Substitutions in a three-helix minibinder facing an ArsR-family transcriptional regulator

The surface targeted here poses a mixed chemical problem. It is rich in positive charge from lysine and arginine, yet between those charges lie proline, valine and the methyl groups of threonine, which offer little to a charged partner. A binder must answer both characters at once, with acids near the bases and nonpolar side chains over the rest. The target is a transcriptional regulator of the ArsR family, known from a mine drainage metagenome, and the binder is a minibinder of 74 residues. Every structure and outcome below was computed by a model that scores interfaces; none was measured in a laboratory.

Target sequence: MTEETDACEVKSIEPVDIDQFEKLGEVLGVLSNKTRLAIITIALEHGSVCACRLQESLGLPQPTVTVHLQKLYSAGLLRKREAWRYTYYSIKEEYGTLLKAVLEGKQNTR

Starting binder sequence: MITKDEVDDFMDAFADAFLAKVNSKNSSDEEIEDLMSSYLQQFRDLLQEESDLSSDTIDEIIEELREKLESLLS

In silico complex, binder last:
């Protein structure tokens, strides 16, 4: 009666629509970069940041910081606010919990 | 890590920053050449540190940026 010799011990799995993970995959792909993780850490700590402060803090060329910010923004992780000569970036509220959890993973890679 | 398909984004950003710097003051030819050398080295450093690209591929990419910067000056 029991079928221990089935090819797989797991009973049939209901279909999963993998397209539901497209956005999450994009977000995780953008997070797979040490410079972008550092930018996120600074933005979470300080609330909002501008490119010039990131250049100073990270010791990176302006064009490098600009591309990283654009990739984070295009993935939907950042909110942008313009104030005269500067653009400020902050973490979108809906990603705050996820990003803090990702950064706590840093302790697990020691 | 910078992927190969991201390289153009960084190259374009470096070229834009170079042109903006050149246009922001009345630079001598020597100052422009020093700026170009500095930007090319910074981009090479970026690719060496942040990509899996081979040394030969990086050399080709740096030459492409050099040509782009030179075309902006003429």
């Amino acid at each position: 009666m029991t079928e221990e010799t089935d090819a797989c011990e797991v009973k049939s799995i209901e279909p999963v629509d993998i397209d539901q993970f497209e956005k999450l995959g994009e977000v995780l792909g953008v997070l797979s970069n040490k410079t972008r993780l550092a930018i996120i850490t600074i933005a979470l700590e300080h609330g909002s940041v501008c490119a010039c402060r990131l250049q100073e803090s990270l010791g990176l060329p302006q064009p490098t910081v600009t591309v990283h910010l654009q990739k984070l923004y295009s993935a939907g992780l950042l909110r942008k606010r313009e104030a005269w000569r500067y653009t400020y970036y902050s973490i979108k509220e809906e990603y705050g919990t996820l990003l803090k959890a990702v950064l706590e993973g840093k302790q697990n890679t020691r | 890590m910078i992927t190969k398909d991201e390289v153009d984004d960084f190259m374009d950003a470096f070229a834009d920053a170079f042109l903006a710097k050149v246009n922001s003051k009345n630079s001598s030819d020597e100052e422009i050449e020093d700026l170009m050398s500095s930007y090319l080295q910074q981009f090479r450093d970026l690719l060496q540190e942040e990509s899996d690209l081979s040394s030969d591929t990086i050399d080709e990419i740096i030459e492409e940026l050099r040509e782009k910067l030179e075309s902006l000056l003429s």

On the target, the site comprised S32, N33, K34, T35 and R36, then a stretch from P61 to K71. In the starting binder, helix 1 did most of the work. E6 formed salt bridges with the target's R36 and K71, and D9 formed another with K71. F10 lay against T64, V67 and H68, F14 against P61 and P63, and the small A13 and A17 both met P63. From helix 2, Q42 touched P61 and L46 touched T64. Each round below altered one or two residues of the parent sequence, meaning the best design so far.

The first round combined I2T, in the loop before helix 1, with D9E. I2 had only been near the target's N33, while D9 held its salt bridge to K71. In this model, I2T/D9E appeared to leave the binder much worse at binding the target, so the parent sequence stayed as it was. No trustworthy placement emerged, so new contacts could not be read. Glutamate keeps the charge of aspartate but is longer, which may have mattered; the pairing with I2T leaves that open.

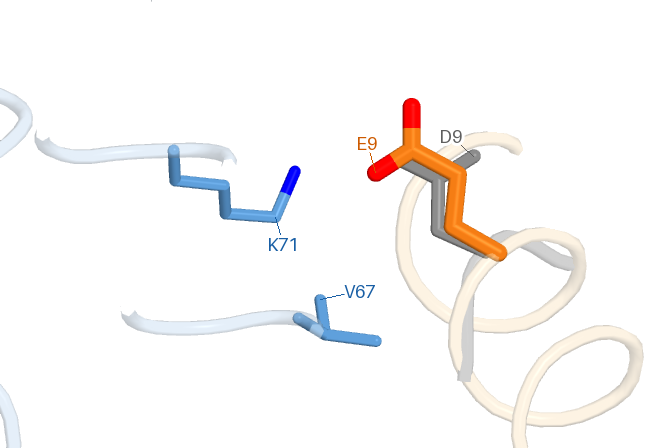
D9E in close-up, with the old side chain in gray, the new one in orange and the target's V67 and K71 in blue. The close-ups each come from a single predicted structure, whose polar contacts are dashed; only those that persist from model to model count as bonds in the text.

Next came A17L, in the middle of helix 1, where alanine's single methyl group had met P63. Judged against the parent, the A17L variant's predicted hold on the target was firmer, and it became the new parent sequence. L17 reached T66 as well as P63, probably because leucine simply has more nonpolar surface to offer. Nearby, M1 gained a backbone-to-backbone hydrogen bond with S32, while D9 lost its salt bridge to K71.

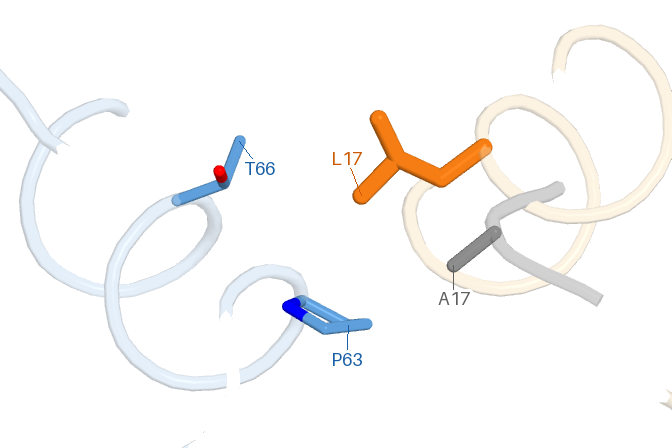
A17L in close-up, with the target's P63 and T66.

D9M followed. By now D9 had no lasting contact with the target, so this round asked whether its charge still counted. Predicted affinity for D9M was severely compromised, and the substitution was dropped. The model found no dependable pose. The contacts do not explain so large a loss, although removing a negative charge near a basic surface may have contributed.

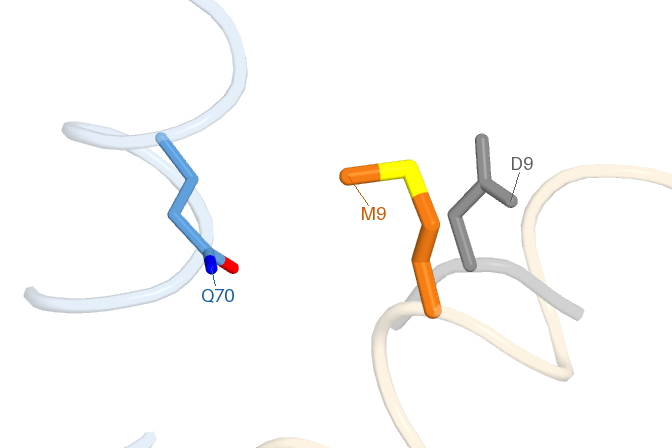
D9M in close-up, with the target's Q70.

The next round joined M1N to A13I. M1 had shared its backbone hydrogen bond with S32, and A13, on helix 1, had merely been close to V67 and Q70. The binder carrying M1N/A13I was predicted to outperform the parent in binding the target, and both substitutions were carried forward. I13 now lay against T66, V67 and Q70, a plausible benefit of its larger nonpolar side chain. N1 was left only near K71, and E6 kept K71 but lost R36. The two substitutions were not tested apart.

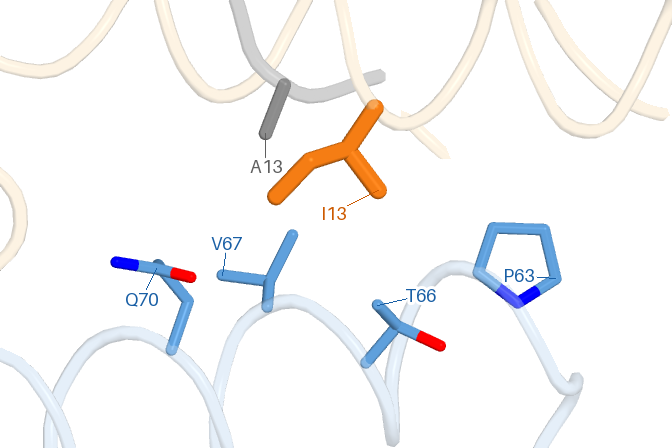
A13I in close-up, with the target's P63, T66, V67 and Q70.

F10W/F14E changed both aromatic residues of helix 1. F10 had covered V67, Q70 and the side chain of K71, and F14 had covered P63 and V67. The pair likely made the binder a much looser one than the parent, by the model's estimate, and was not kept. No reliable pose remained. Placing a charged glutamate where a phenylalanine had met proline and valine is a likely part of the problem, but the share owed to F10W is unknown.

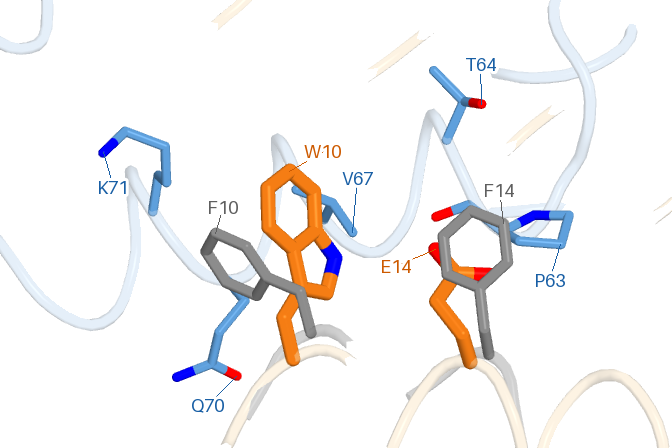
F10W and F14E in close-up, with the target's P63, T64, V67, Q70 and K71.

E6W/Q42V came next. E6 held a salt bridge with K71, and Q42, on helix 2, rested against P61. In this model, the pair appeared to leave the binder much worse at binding the target, and the parent was retained. The pose was again too uncertain to interpret. Tryptophan carries no charge to pair with K71, which may account for some of the loss.

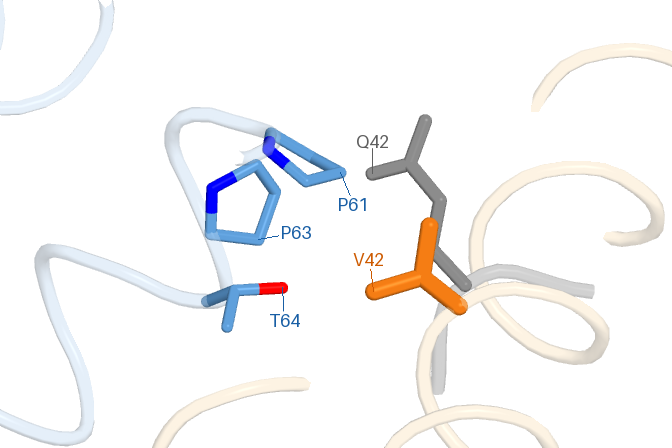
Q42V in close-up, with the target's P61, P63 and T64.

On helix 2, E49D was then paired with E50L. E49 had been close to K34, whereas E50 hydrogen-bonded to N33 and lay against H68. Against the parent, this variant's predicted hold on the target was far looser, so the pair was discarded. D49 remained near N33 and K34, but L50 was left only in the vicinity of N33 and H68. Leucine's side chain cannot form hydrogen bonds, a likely reason for at least part of the decline.

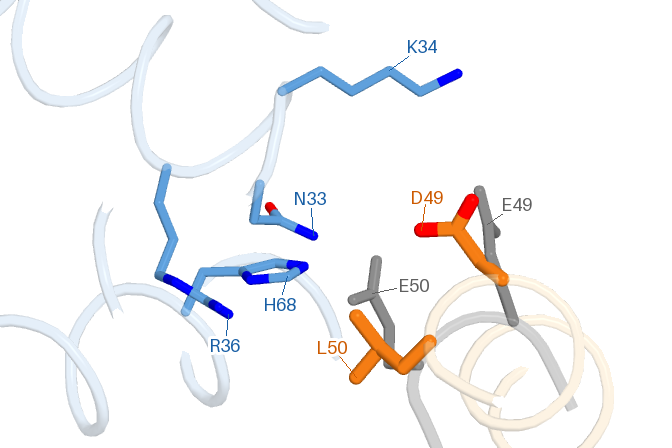
E49D and E50L in close-up, with the target's N33, K34, R36 and H68.

T57E tested a residue on helix 3 that made no lasting contact with the target. Predicted affinity for T57E was essentially unaltered, and the parent sequence was left as it stood. E57 made no lasting contact either, so even an added charge probably had little to act on there.

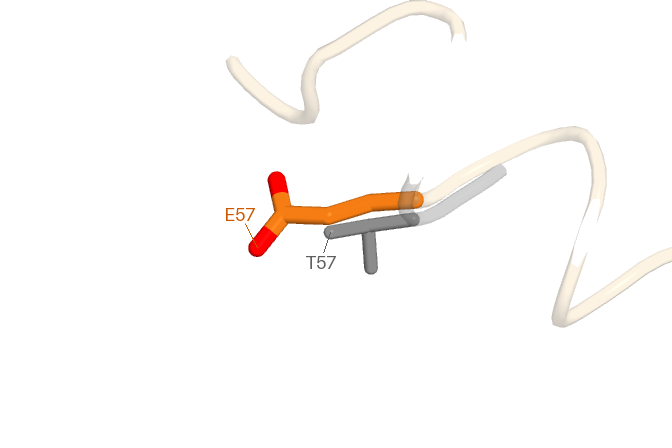
T57E in close-up, with no target residue near enough to be drawn.

E6Q returned to position 6 alone, replacing the acid that bridged to K71 with its neutral amide counterpart. The binder carrying E6Q was predicted to fall far short of the parent in binding the target, and it was set aside. Q6 kept no lasting contact. E50 gained a salt bridge with R36 but lost its contact with H68. Since glutamine is close to glutamate in size, the missing charge is the likeliest cause.

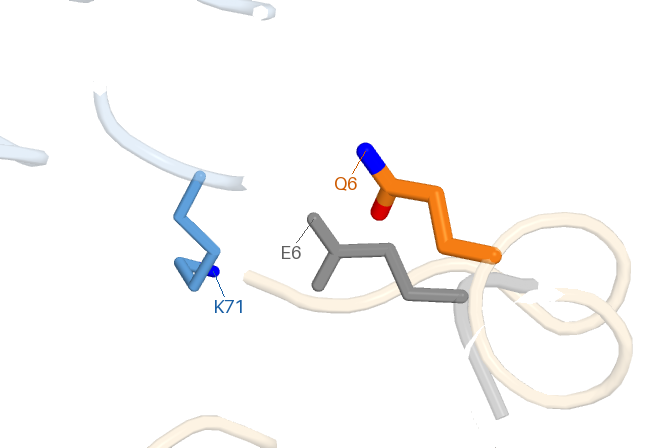
E6Q in close-up, with the target's K71.

E6D/Q42D put aspartate at two positions: E6, bridging to K71, and Q42, resting against P61. The pair likely made the binder a tighter one than the parent, according to the model, and both substitutions were adopted. D6 preserved the salt bridge and D42 the contact with P61. F14 also gained T64, L17 gained T66 and E49 gained K34, while F10 lost K71. Retaining the negative charge at position 6 fits this result, though neither substitution can claim the gain alone.

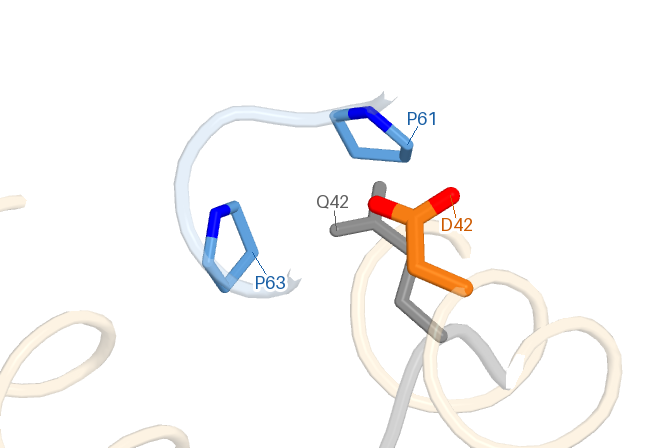
Q42D in close-up, with the target's P61 and P63.

F10A/F14M again altered both aromatic residues, this time without adding charge. F10 lay against V67, and F14 against P63, T64 and V67. In this model, the pair appeared to leave the binder much worse at binding the target, and the parent was kept. No confident arrangement was recovered. Both rings were gone, and alanine in particular offers far less nonpolar surface, which may explain the loss.

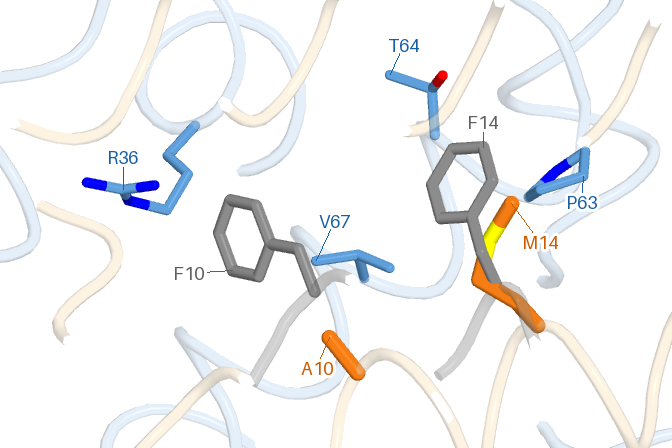
F10A and F14M in close-up, with the target's R36, P63, T64 and V67.

D56A was another substitution on helix 3, at a residue with no lasting contact. Its predicted hold on the target was neither firmer nor looser than the parent's, and the parent was unchanged. A56 touched nothing on the target, so removing this charge probably made little difference to the interface.

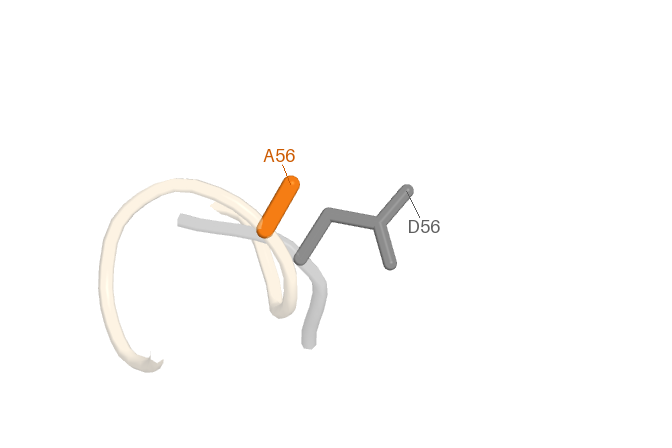
D56A in close-up, with no target residue near enough to be drawn.

L17N/L19Q made two leucines of helix 1 polar. L17 met P63 and T66, while L19 had no lasting contact. Predicted affinity for the pair was severely compromised, and it was not carried forward. N17 kept P63 but lost T66, and E49 lost its contacts with K34. A polar amide suits a nonpolar patch poorly, which may explain part of the result; L19Q could also have contributed.

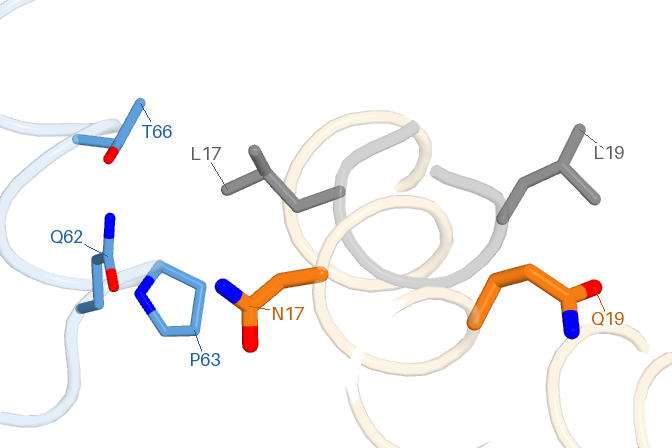
L17N and L19Q in close-up, with the target's Q62, P63 and T66.

F10I/E50D made two milder changes. F10 lay against V67, and E50 hydrogen-bonded to N33, T35 and H68. The binder carrying the pair was predicted to underperform the parent, plainly but not drastically, and the parent was retained. I10 still met V67, while D50 kept N33 and H68 but lost T35. Aspartate's shorter side chain may have cost that contact, and isoleucine lacks the aromatic ring.

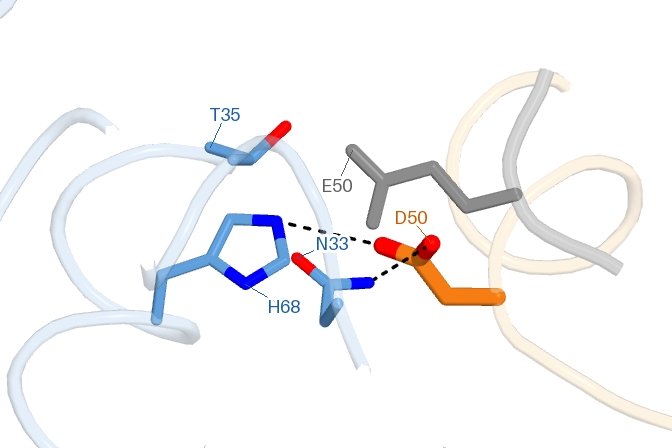
E50D in close-up, with the target's N33, T35 and H68.

T3Y/E49N paired a loop residue that had no lasting contact with E49, which met K34 through a salt bridge. The pair likely made the binder tighter than the parent, in the model's prediction, and it became the new parent sequence. Y3 came close to S32, and N49 made a backbone hydrogen bond to K34 in place of the salt bridge. N1 gained a backbone hydrogen bond to R36, and I2 reached H68. These added loop contacts may have helped, but the two substitutions were not separated.

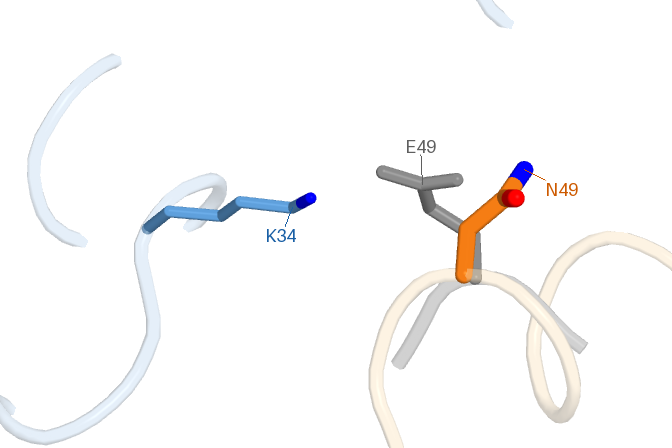
E49N in close-up, with the target's K34.

E50N tested position 50 by itself, where glutamate hydrogen-bonded to N33, T35 and H68. In this model, E50N appeared to leave the binder much worse at binding the target, so it was rejected. N50 kept only N33. The loop also lost contacts with S32, R36 and H68. Asparagine is both shorter than glutamate and uncharged, and either difference could be responsible.

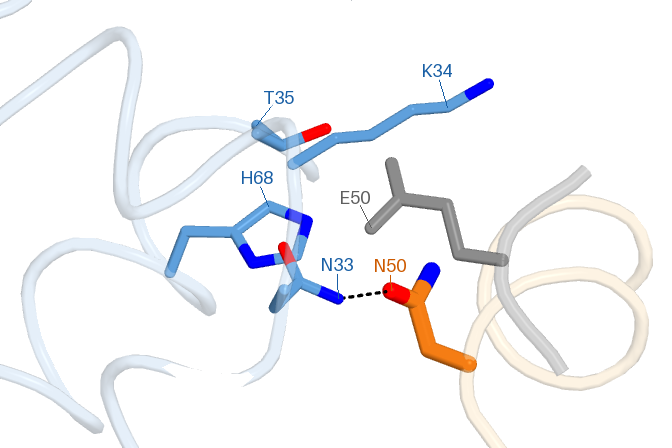
E50N in close-up, with the target's N33, K34, T35 and H68.

I13W/L17V resized two nonpolar residues of helix 1. I13 lay against T66, V67 and Q70, and L17 against P63 and T66. Against the parent, this variant's predicted hold was far looser, and the parent remained in place. The model gave no dependable pose. Tryptophan may have been too bulky and valine too small, but the pair cannot show which mattered.

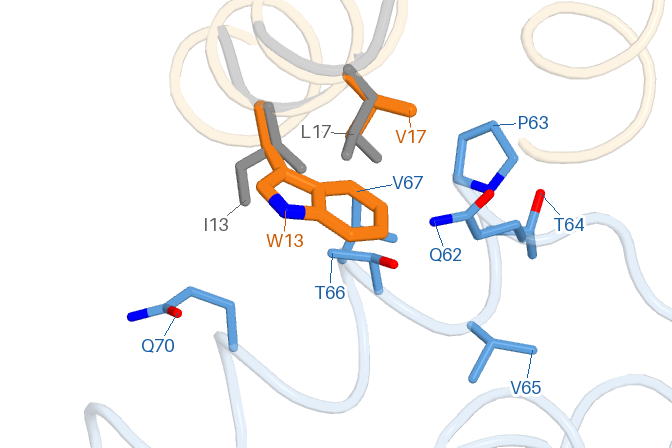
I13W and L17V in close-up, with the target's Q62, P63, T64, V65, T66, V67 and Q70.

I13M/F14Q altered I13, with the same three contacts, and F14, which met P63, T64 and V67. Predicted affinity for the pair was severely compromised, and the parent sequence stood. Once more, no reliable contacts could be read. Glutamine is polar and has no ring, so it is a poor substitute for phenylalanine here; the effect of I13M remains unknown.

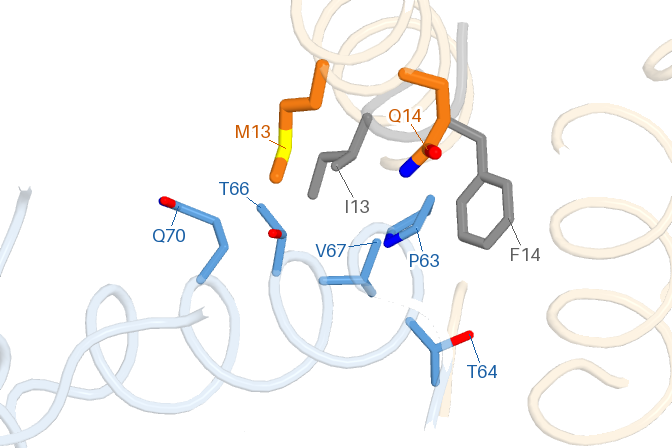
I13M and F14Q in close-up, with the target's P63, T64, T66, V67 and Q70.

The best design overall was therefore the one set by T3Y/E49N, which also carried M1N, E6D, A13I, A17L and Q42D. It was predicted to bind far better than the starting binder.

Final binder sequence: NIYKDDVDDFMDIFADLFLAKVNSKNSSDEEIEDLMSSYLQDFRDLLQNESDLSSDTIDEIIEELREKLESLLS

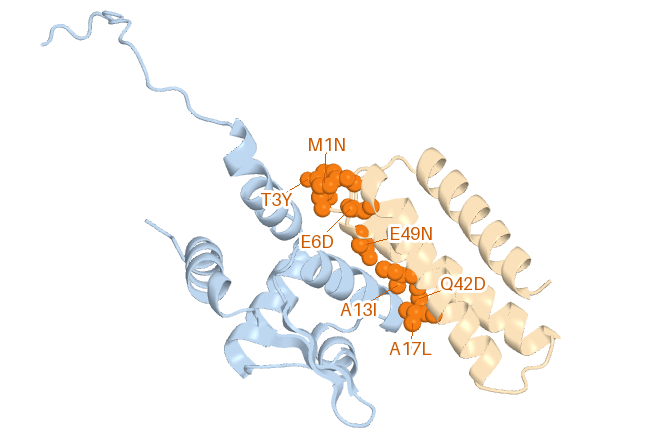
The whole final complex, with the target in pale blue, the binder in pale orange and the side chains that differ from the start as orange spheres.

Taken together, the predictions favored an acid at position 6 facing the target's K71: glutamate and aspartate both served, while neutral glutamine alone was costly. At position 50 they favored glutamate, whose hydrogen bonds reached N33, T35 and H68; asparagine alone was costly, and the pairs containing leucine or aspartate also lost ground. Over P63, T64, T66 and V67, they favored a nonpolar face on helix 1. Leucine at 17 improved on alanine by itself, and isoleucine at 13 arrived in a favorable pair. Phenylalanine at 10 and 14 was never bettered, though its replacements were always tested in pairs. Polar or charged residues at 14 and 17 are best avoided, as is a change of size at 13, with the same caution about pairs. D9 also seemed worth keeping, for reasons the contacts did not reveal. Position 42 accepted aspartate against P61, and position 49 accepted asparagine beside K34, each within a favorable pair. Positions 56 and 57, away from the target, tolerated the changes tried and offered no predicted gain.